# Nanobody design against the Orn/Lys/Arg decarboxylase C-terminal domain-containing protein of Lachnospiraceae bacterium

Target sequence: MTIYEAMTAPYEDIGMQEAEGRIPAETVCIYPPDIPVLIPGEIIRKEDMEEIRRAMESGRRVTGIYGGRIRVVKQ

Starting nanobody, numbered sequentially rather than by an antibody scheme: QVQLQESGGGLVQAGGSLRLSCAASGSITDDDYVGWYRQAPGKQREFVAISGYLRPRYAGSVKGRFTISRDNAKNTVYLQMNSLEPEDTAVYYCNVYKDNVDYWGQGTQVTVSA

Structure prediction before any mutation:
């Protein structure tokens, strides 16, 4: 799925533990520096979620996750 | 402390290739993030590629054309740039994020002529 298709598709917000195998509708980034970890249109892998959790545990800023939920394309 | 020195930039015609290198003065391990960013005149610095302890990531505009790699034994990060386009013209910066510290090189100019 293209980035444009994912960003314009119907979406839902899901918990982080349900994210593997879904397609992000919004970019998730880790700072510093500027690391896009979840890219719209690309399937979320287990290791992507591990990297996000590791960053959060170390106190790094993560954007694109709101209240522990991630915006994904509706199945 | 890590000091970073980029090399390999230059002038190339569209469709050509360049390989950038970034030599680090300190130890870089698989737990450190290493990456490339670029800044064109009049634009903000933008993400190009990153290699962390997991899989590499690329900006959409360079995916399939650019490949990041690293050689931890040599403390060196590489960016292979294929199928270059004029819009790839920018100063390319090497970045290392290690021990909660953000290190940047001085940059190397890449110019792609039509």
């Amino acid at each position: 799925m293209t980035i444009y298709e994912a960003m314009t598709a119907p979406y839902e917000d899901i918990g982080m533990q349900e994210a593997e195998g879904r397609i992000p509708a919004e970019t998730v980034c880790i700072y510093p520096p500027d690391i896009p970890v979840l890219i719209p249109g690309e399937i979320i892998r287990k290791e992507d979620m591990e990297e996000i959790r590791r960053a959060m545990e170390s106190g790094r800023r993560v954007t694109g996750i709101y209240g522990g939920r991630i915006r994904v394309v509706k199945q | 402390q890590v000091q970073l020195q980029e090399s390999g930039g230059g002038l190339v015609q569209a469709g050509g290739s360049l390989r950038l290198s970034c030599a680090a003065s300190g130890s870089i391990t698989d737990d450190d993030y290493v990456g490339w960013y670029r800044q064109a005149p009049g634009k903000q610095r933008e993400f190009v590629a990153i290699s962390g302890y997991l899989r590499p990531r690329y900006a959409g505009s360079v995916k399939g054309r650019f490949t990041i790699s690293r050689d931890n034994a040599k403390n060196t990060v590489y960016l292979q740039m294929n199928s270059l386009e004029p819009e790839d013209t920018a100063v390319y910066y090497c970045n290392v994020y290690k021990d909660n510290v953000d290190y940047w090189g001085q940059g190397t100019q890449v110019t792609v002529s039509a």

All structures and outcomes here are computed, so every statement about binding is a prediction, not a measurement.

## CDR2 and its neighbors at the acidic helix

The first mutant has arginine in place of Tyr53 and tyrosine in place of Arg57, both in CDR2, and is predicted to stabilize the complex. Arg57 formed salt bridges with the target's Asp48 and Glu51. Tyr57 instead hydrogen-bonds to Asp48 and lies against target Ile35 and Val37, plausibly suiting a spot where greasy and acidic surfaces meet. Arg53 keeps the old contact with target Arg54 despite their like charges. Neither edit can be credited alone, and both enter the baseline, the best design so far.

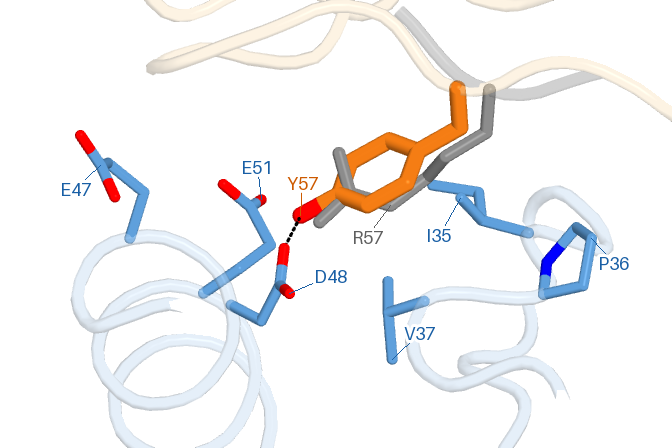
Tyrosine in place of Arg57 near target Val37, Asp48 and Glu51, with the old side chain gray, the new one orange and target residues blue. Here and below, any dashes link polar atoms that lie close in one sampled model; a bond that most other predictions lack is treated as absent in the text.

With histidine in place of Tyr33 in CDR1 and proline in place of Ile50 in CDR2, the predicted effect is strongly negative. No reliable pose emerges. Both original residues touched target Pro33 and Ile35, and Tyr33 hydrogen-bonded to target Glu51 and Arg60. Proline may also distort the backbone.

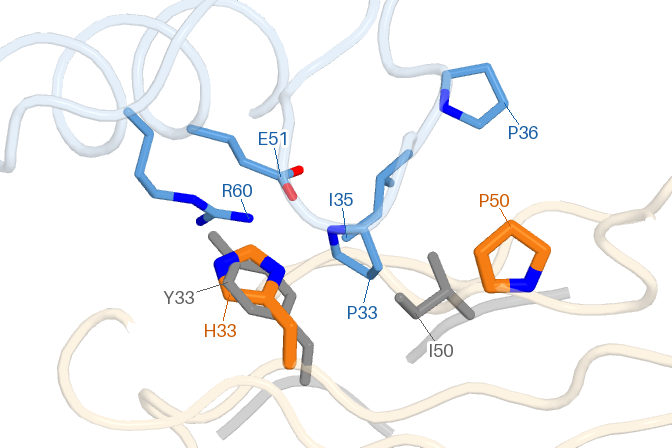
Histidine at 33 and proline at 50, near target Pro33, Ile35 and Glu51.

Tyrosine in place of Leu54, with serine in place of Asp102 in CDR3, is predicted to be advantageous. Leucine met only Glu47 and Glu50 on the target's helix, while the larger ring also reaches Glu51 and Arg54. Position 102 goes from grazing the target to having no lasting contact. The wider coverage is the likelier explanation, and both edits join the baseline.

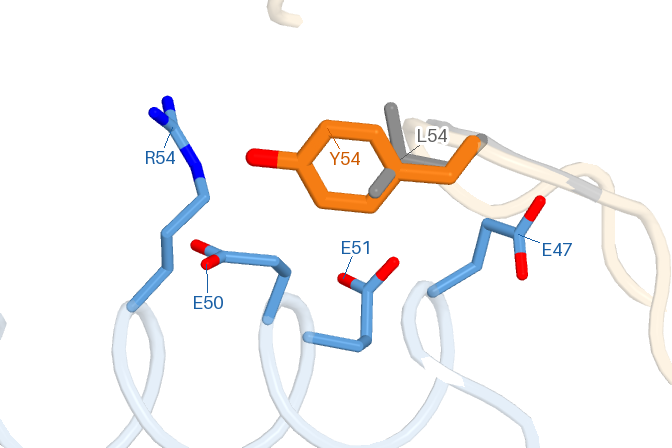
Tyrosine in place of Leu54, beside target Glu47, Glu50, Glu51 and Arg54.

Leucine in place of Tyr57 is predicted to destabilize the complex severely. The model finds no convincing pose. Leucine is hydrophobic but lacks both the flat ring and the hydroxyl that reached target Asp48, so greasiness alone seems insufficient.

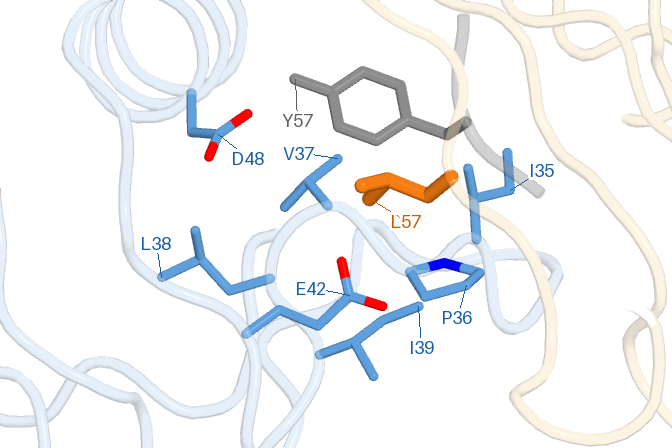
Leucine in place of Tyr57, near target Ile35, Val37 and Asp48.

Threonine in place of Tyr54 and tyrosine in place of Arg55 are together predicted to be very damaging. Placement again becomes uncertain. Threonine is probably too short to span the helix, and tyrosine cannot replace Arg55's salt bridge to target Asp48.

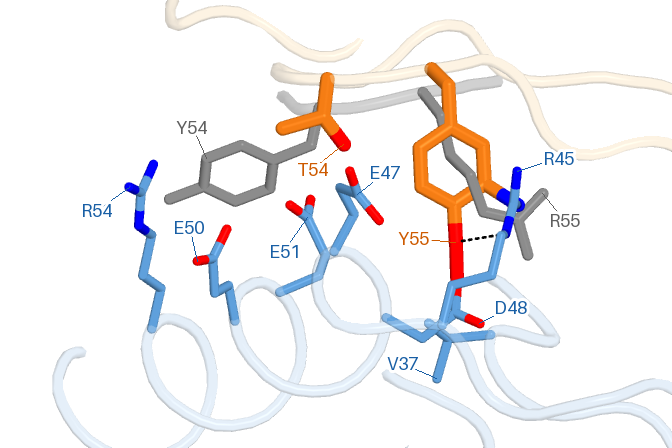
Threonine at 54 and tyrosine at 55, near target Arg45, Glu47 and Asp48.

## CDR1 and the loops alongside it

For tryptophan in place of Tyr33 with lysine in place of Tyr57, the predicted effect is sharply negative. Trp33 still touches target Ile35 and Glu51 but loses tyrosine's hydrogen bonds. Lys57 gains a salt bridge to target Asp48 and a hydrogen bond to the Val37 backbone, yet leaves Ile35. Pairing charges evidently does not offset the losses.

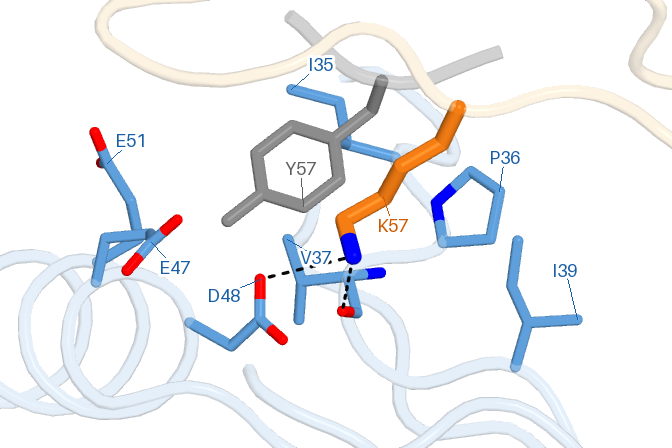
Lysine in place of Tyr57, near target Val37, Ile39 and Asp48.

A mutant with glutamine in place of Tyr33 and lysine in place of Arg55 is predicted to destabilize the complex greatly. It has no dependable pose. Glutamine gives up the ring lying on target Pro33 and Ile35. Lysine keeps the charge but may pair differently with target Asp48.

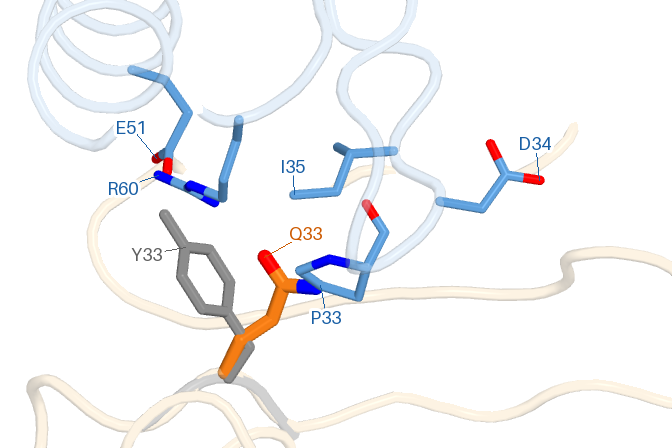
Glutamine in place of Tyr33, overlaid on the earlier pose near target Pro33, Glu51 and Arg60.

Lysine in place of Gly52, with tyrosine in place of Arg55, is predicted to be highly damaging. The binder cannot be placed with confidence. Gly52 only brushed target Glu51, but a long side chain may crowd the loop, and the salt bridge to target Asp48 is again removed.

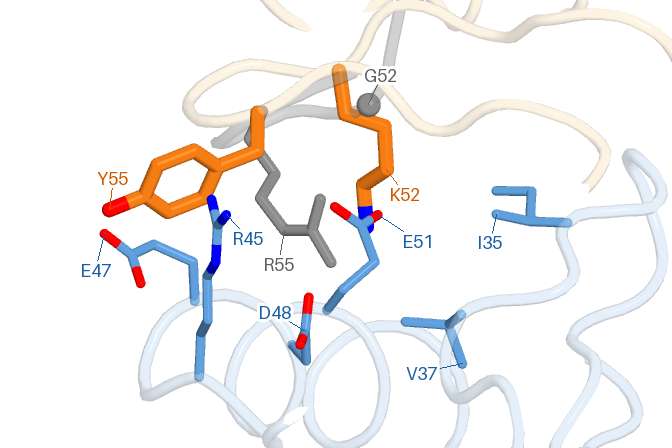
Lysine at 52 and tyrosine at 55, overlaid on the earlier pose near target Arg45, Asp48 and Glu51.

Glycine in place of Arg53 and phenylalanine in place of Tyr97 in CDR3 have a negative predicted effect. Phe97 keeps target Pro32 and Pro33 and adds Arg60. Gly53 loses the backbone hydrogen bond to target Glu51 and most contact with Arg54, making it the likelier cause.

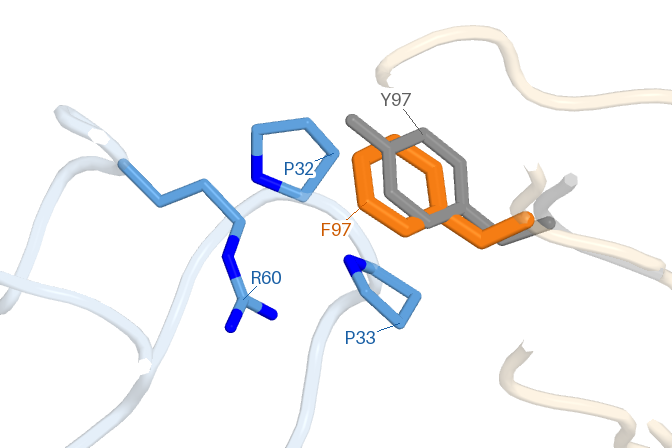
Phenylalanine in place of Tyr97, beside target Pro32, Pro33 and Arg60.

Arginine in place of Tyr33, with tryptophan in place of Tyr57, is predicted to destabilize the complex heavily. No trustworthy pose results. Arginine could be repelled by target Arg60, while tryptophan may not reproduce tyrosine's hydrogen bond to target Asp48.

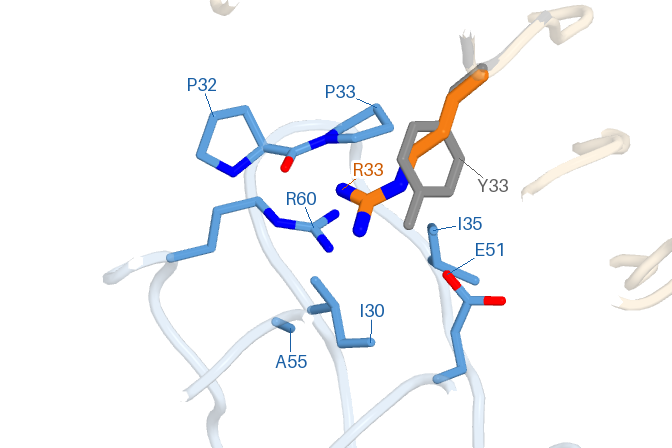
Arginine in place of Tyr33, overlaid on the earlier pose near target Ile35, Glu51 and Arg60.

## Along the target's glutamates

The mutant with tyrosine in place of Arg53 and glutamine in place of Tyr54 is predicted to be damaging. Tyr53 preserves arginine's contacts with target Glu51 and Arg54. Gln54 hydrogen-bonds to target Glu50 and Glu51 but rests only against Glu47, suggesting that polar bonds do not replace the ring's broad coverage.

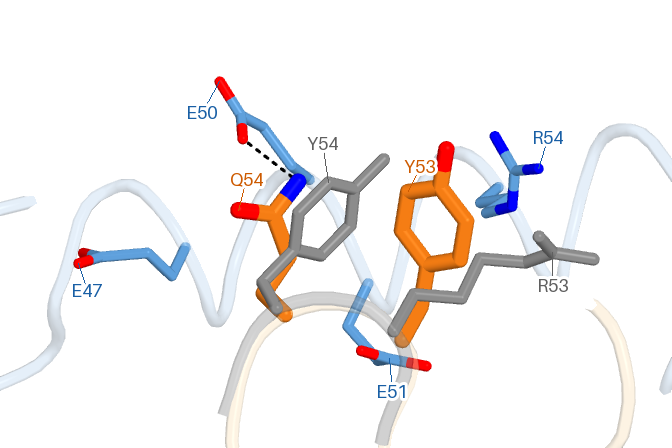
Tyrosine at 53 and glutamine at 54, beside target Glu47, Glu50, Glu51 and Arg54.

Lysine in place of Tyr54, on its own, has a strongly negative predicted effect. A positive charge looks attractive among glutamates, yet lysine forms no salt bridge and touches only target Glu47. Covering this helix appears to matter more than complementing its charge.

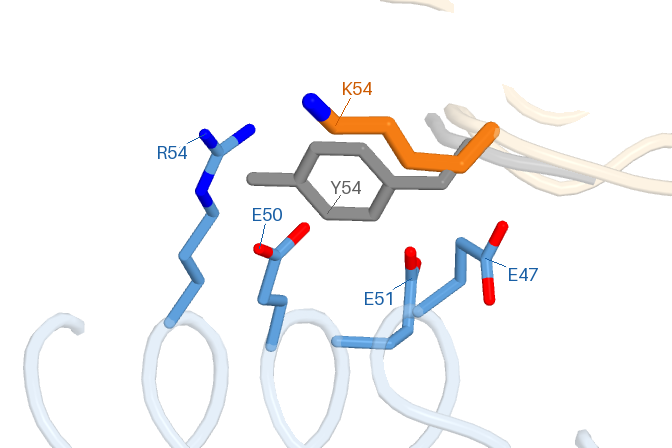
Lysine in place of Tyr54, beside target Glu47, Glu50 and Glu51.

Histidine in place of Tyr33 and asparagine in place of Gly52 are predicted to be very damaging. His33 retains hydrogen bonds to target Glu51 and Arg60 but loses the larger ring's packing. Asn52 leans on Glu51, while the binder's Arg53 loses its hold on the helix. Retaining the hydrogen bonds at 33 does not rescue this pair.

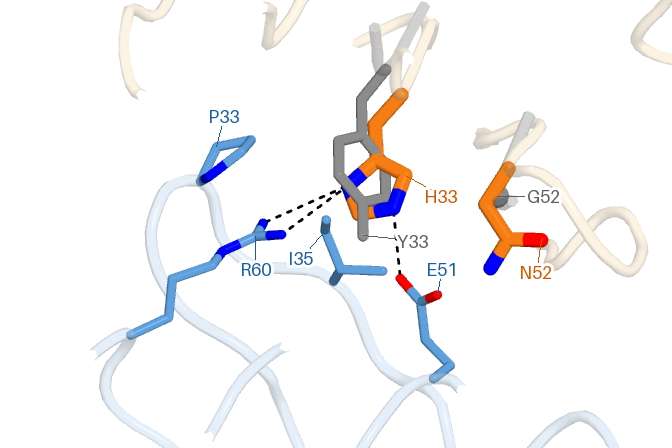
Histidine at 33 and asparagine at 52, near target Ile35, Glu51 and Arg60.

Phenylalanine in place of both Tyr54 and Tyr57 is predicted to destabilize the complex markedly. The pose becomes unreliable although only the hydroxyls are removed. Losing Tyr57's hydrogen bond to target Asp48 is a plausible cause, but position 54 could contribute.

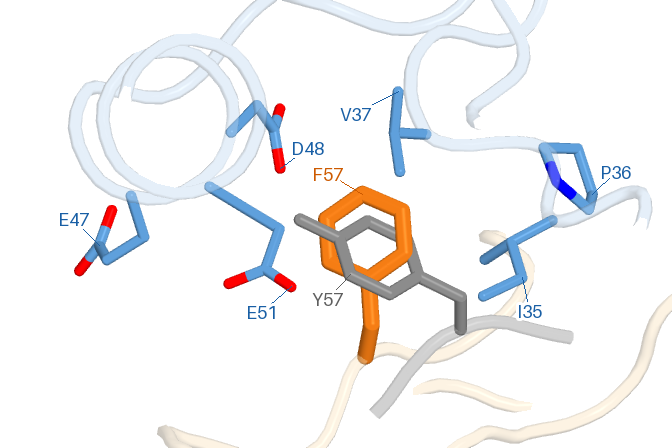
Phenylalanine in place of Tyr57, near target Val37 and Asp48.

## Around the target's Pro33, Ile35 and Val37

With arginine in place of Tyr33 and serine in place of Tyr57, the predicted effect is severely negative. No clear pose is found. Serine has a hydroxyl but probably lacks the reach to target Asp48, and both rings that touched target Ile35 are gone.

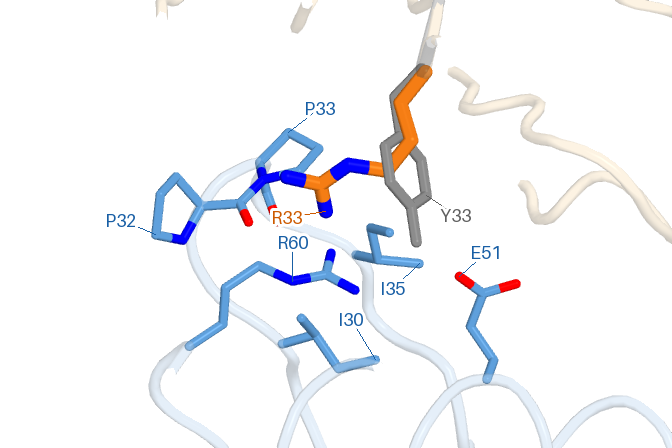
Arginine in place of Tyr33, overlaid on the earlier pose near target Pro33, Ile35 and Arg60.

Valine in place of Tyr33 and proline in place of Asn95 in CDR3 are predicted to be highly damaging. The model settles on no pose. Valine cannot make tyrosine's side-chain hydrogen bonds. Asn95 only skimmed target Pro33, so any harm from proline may come through the nanobody's fold.

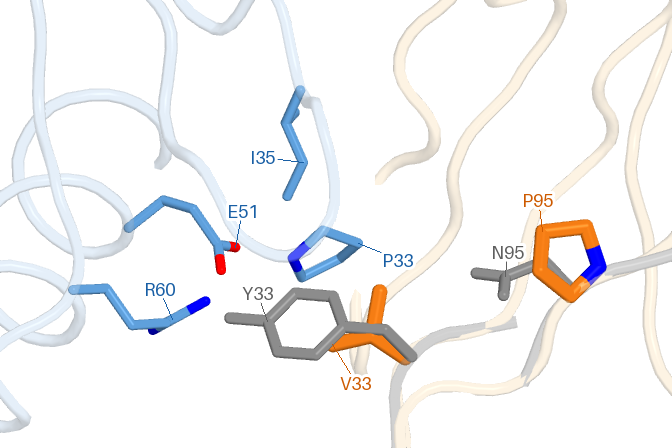
Valine at 33 and proline at 95, near target Pro33, Ile35 and Arg60.

Phenylalanine in place of Ile50 is predicted to stabilize the complex greatly. Isoleucine touched target Pro33 and Ile35, whereas the ring spans Ile35 and Glu51, probably filling the space between strand and helix better. The binder's Tyr37 and Asn95 now meet Pro33. Its Tyr33 leaves Pro33 and Ile35 for target Arg54 and gives up its hydrogen bond to Glu51, which therefore seems dispensable. Phe50 enters the baseline.

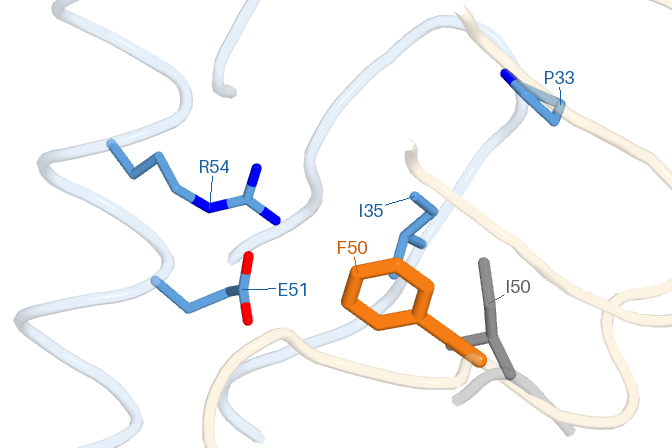
Phenylalanine in place of Ile50, near target Pro33, Ile35 and Glu51.

For isoleucine in place of Tyr54 with arginine in place of Tyr57, the predicted effect is strongly negative. Ile54 gains target Val37 but loses Glu50. Arg57 abandons target Asp48 for a salt bridge with Glu42, and the binder's Asp31 and Tyr33 release target Arg54. The edits may shift the binder along the helix.

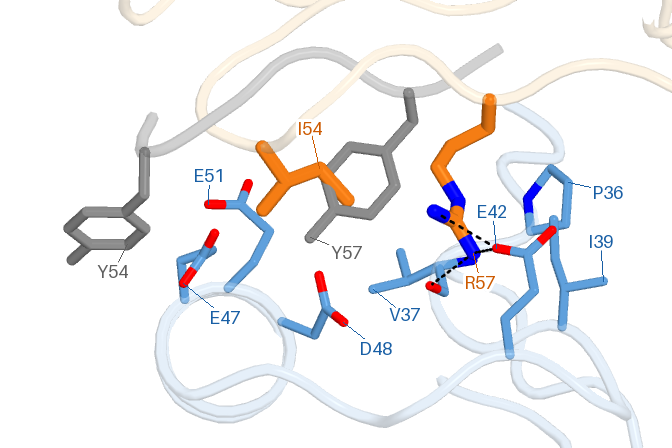
Isoleucine at 54 and arginine at 57, near target Val37, Glu42 and Asp48.

## The whole interface

The best design carries Phe50, Arg53, Tyr54, Tyr57 and Ser102. Its modeled interface is confident, and it is predicted to be far more stable in complex than the starting nanobody.

Final sequence: QVQLQESGGGLVQAGGSLRLSCAASGSITDDDYVGWYRQAPGKQREFVAFSGRYRPYYAGSVKGRFTISRDNAKNTVYLQMNSLEPEDTAVYYCNVYKDNVSYWGQGTQVTVSA

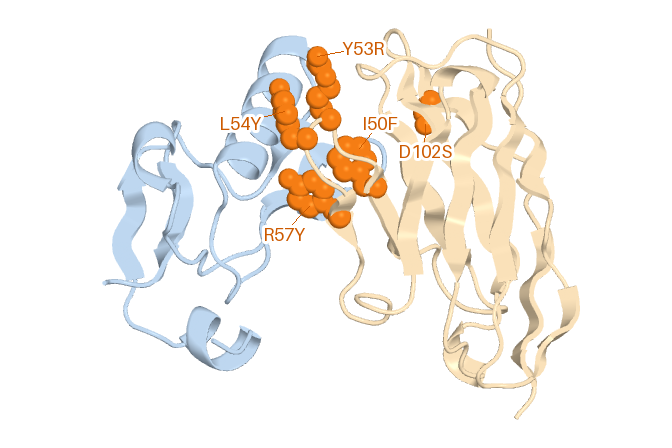
The final complex, with the target pale blue, the binder pale orange and the changed side chains as orange spheres.

The predictions favor aromatic coverage of this target's strand and acidic helix. Binder position 50 suits phenylalanine against target Ile35 and Glu51, and 54 suits tyrosine along the glutamates. Position 57 suits tyrosine, which combines packing on target Val37 with a hydrogen bond to Asp48. They also favor keeping Tyr33 against target Arg54 and Arg60, Arg55 paired with Asp48, and a substantial side chain at 53, although those positions change only alongside other edits. The framework supports this core: Tyr37, Phe47 and Trp104 cover the target's Pro33 to Pro36 stretch, and Lys63 pairs with its Glu42.

The predictions argue against trading these tyrosines for smaller or positively charged residues merely because acids lie nearby. With less certainty, they also disfavor enlarging Gly52, putting proline at 50 or 95, and removing the hydroxyls at 54 and 57 together.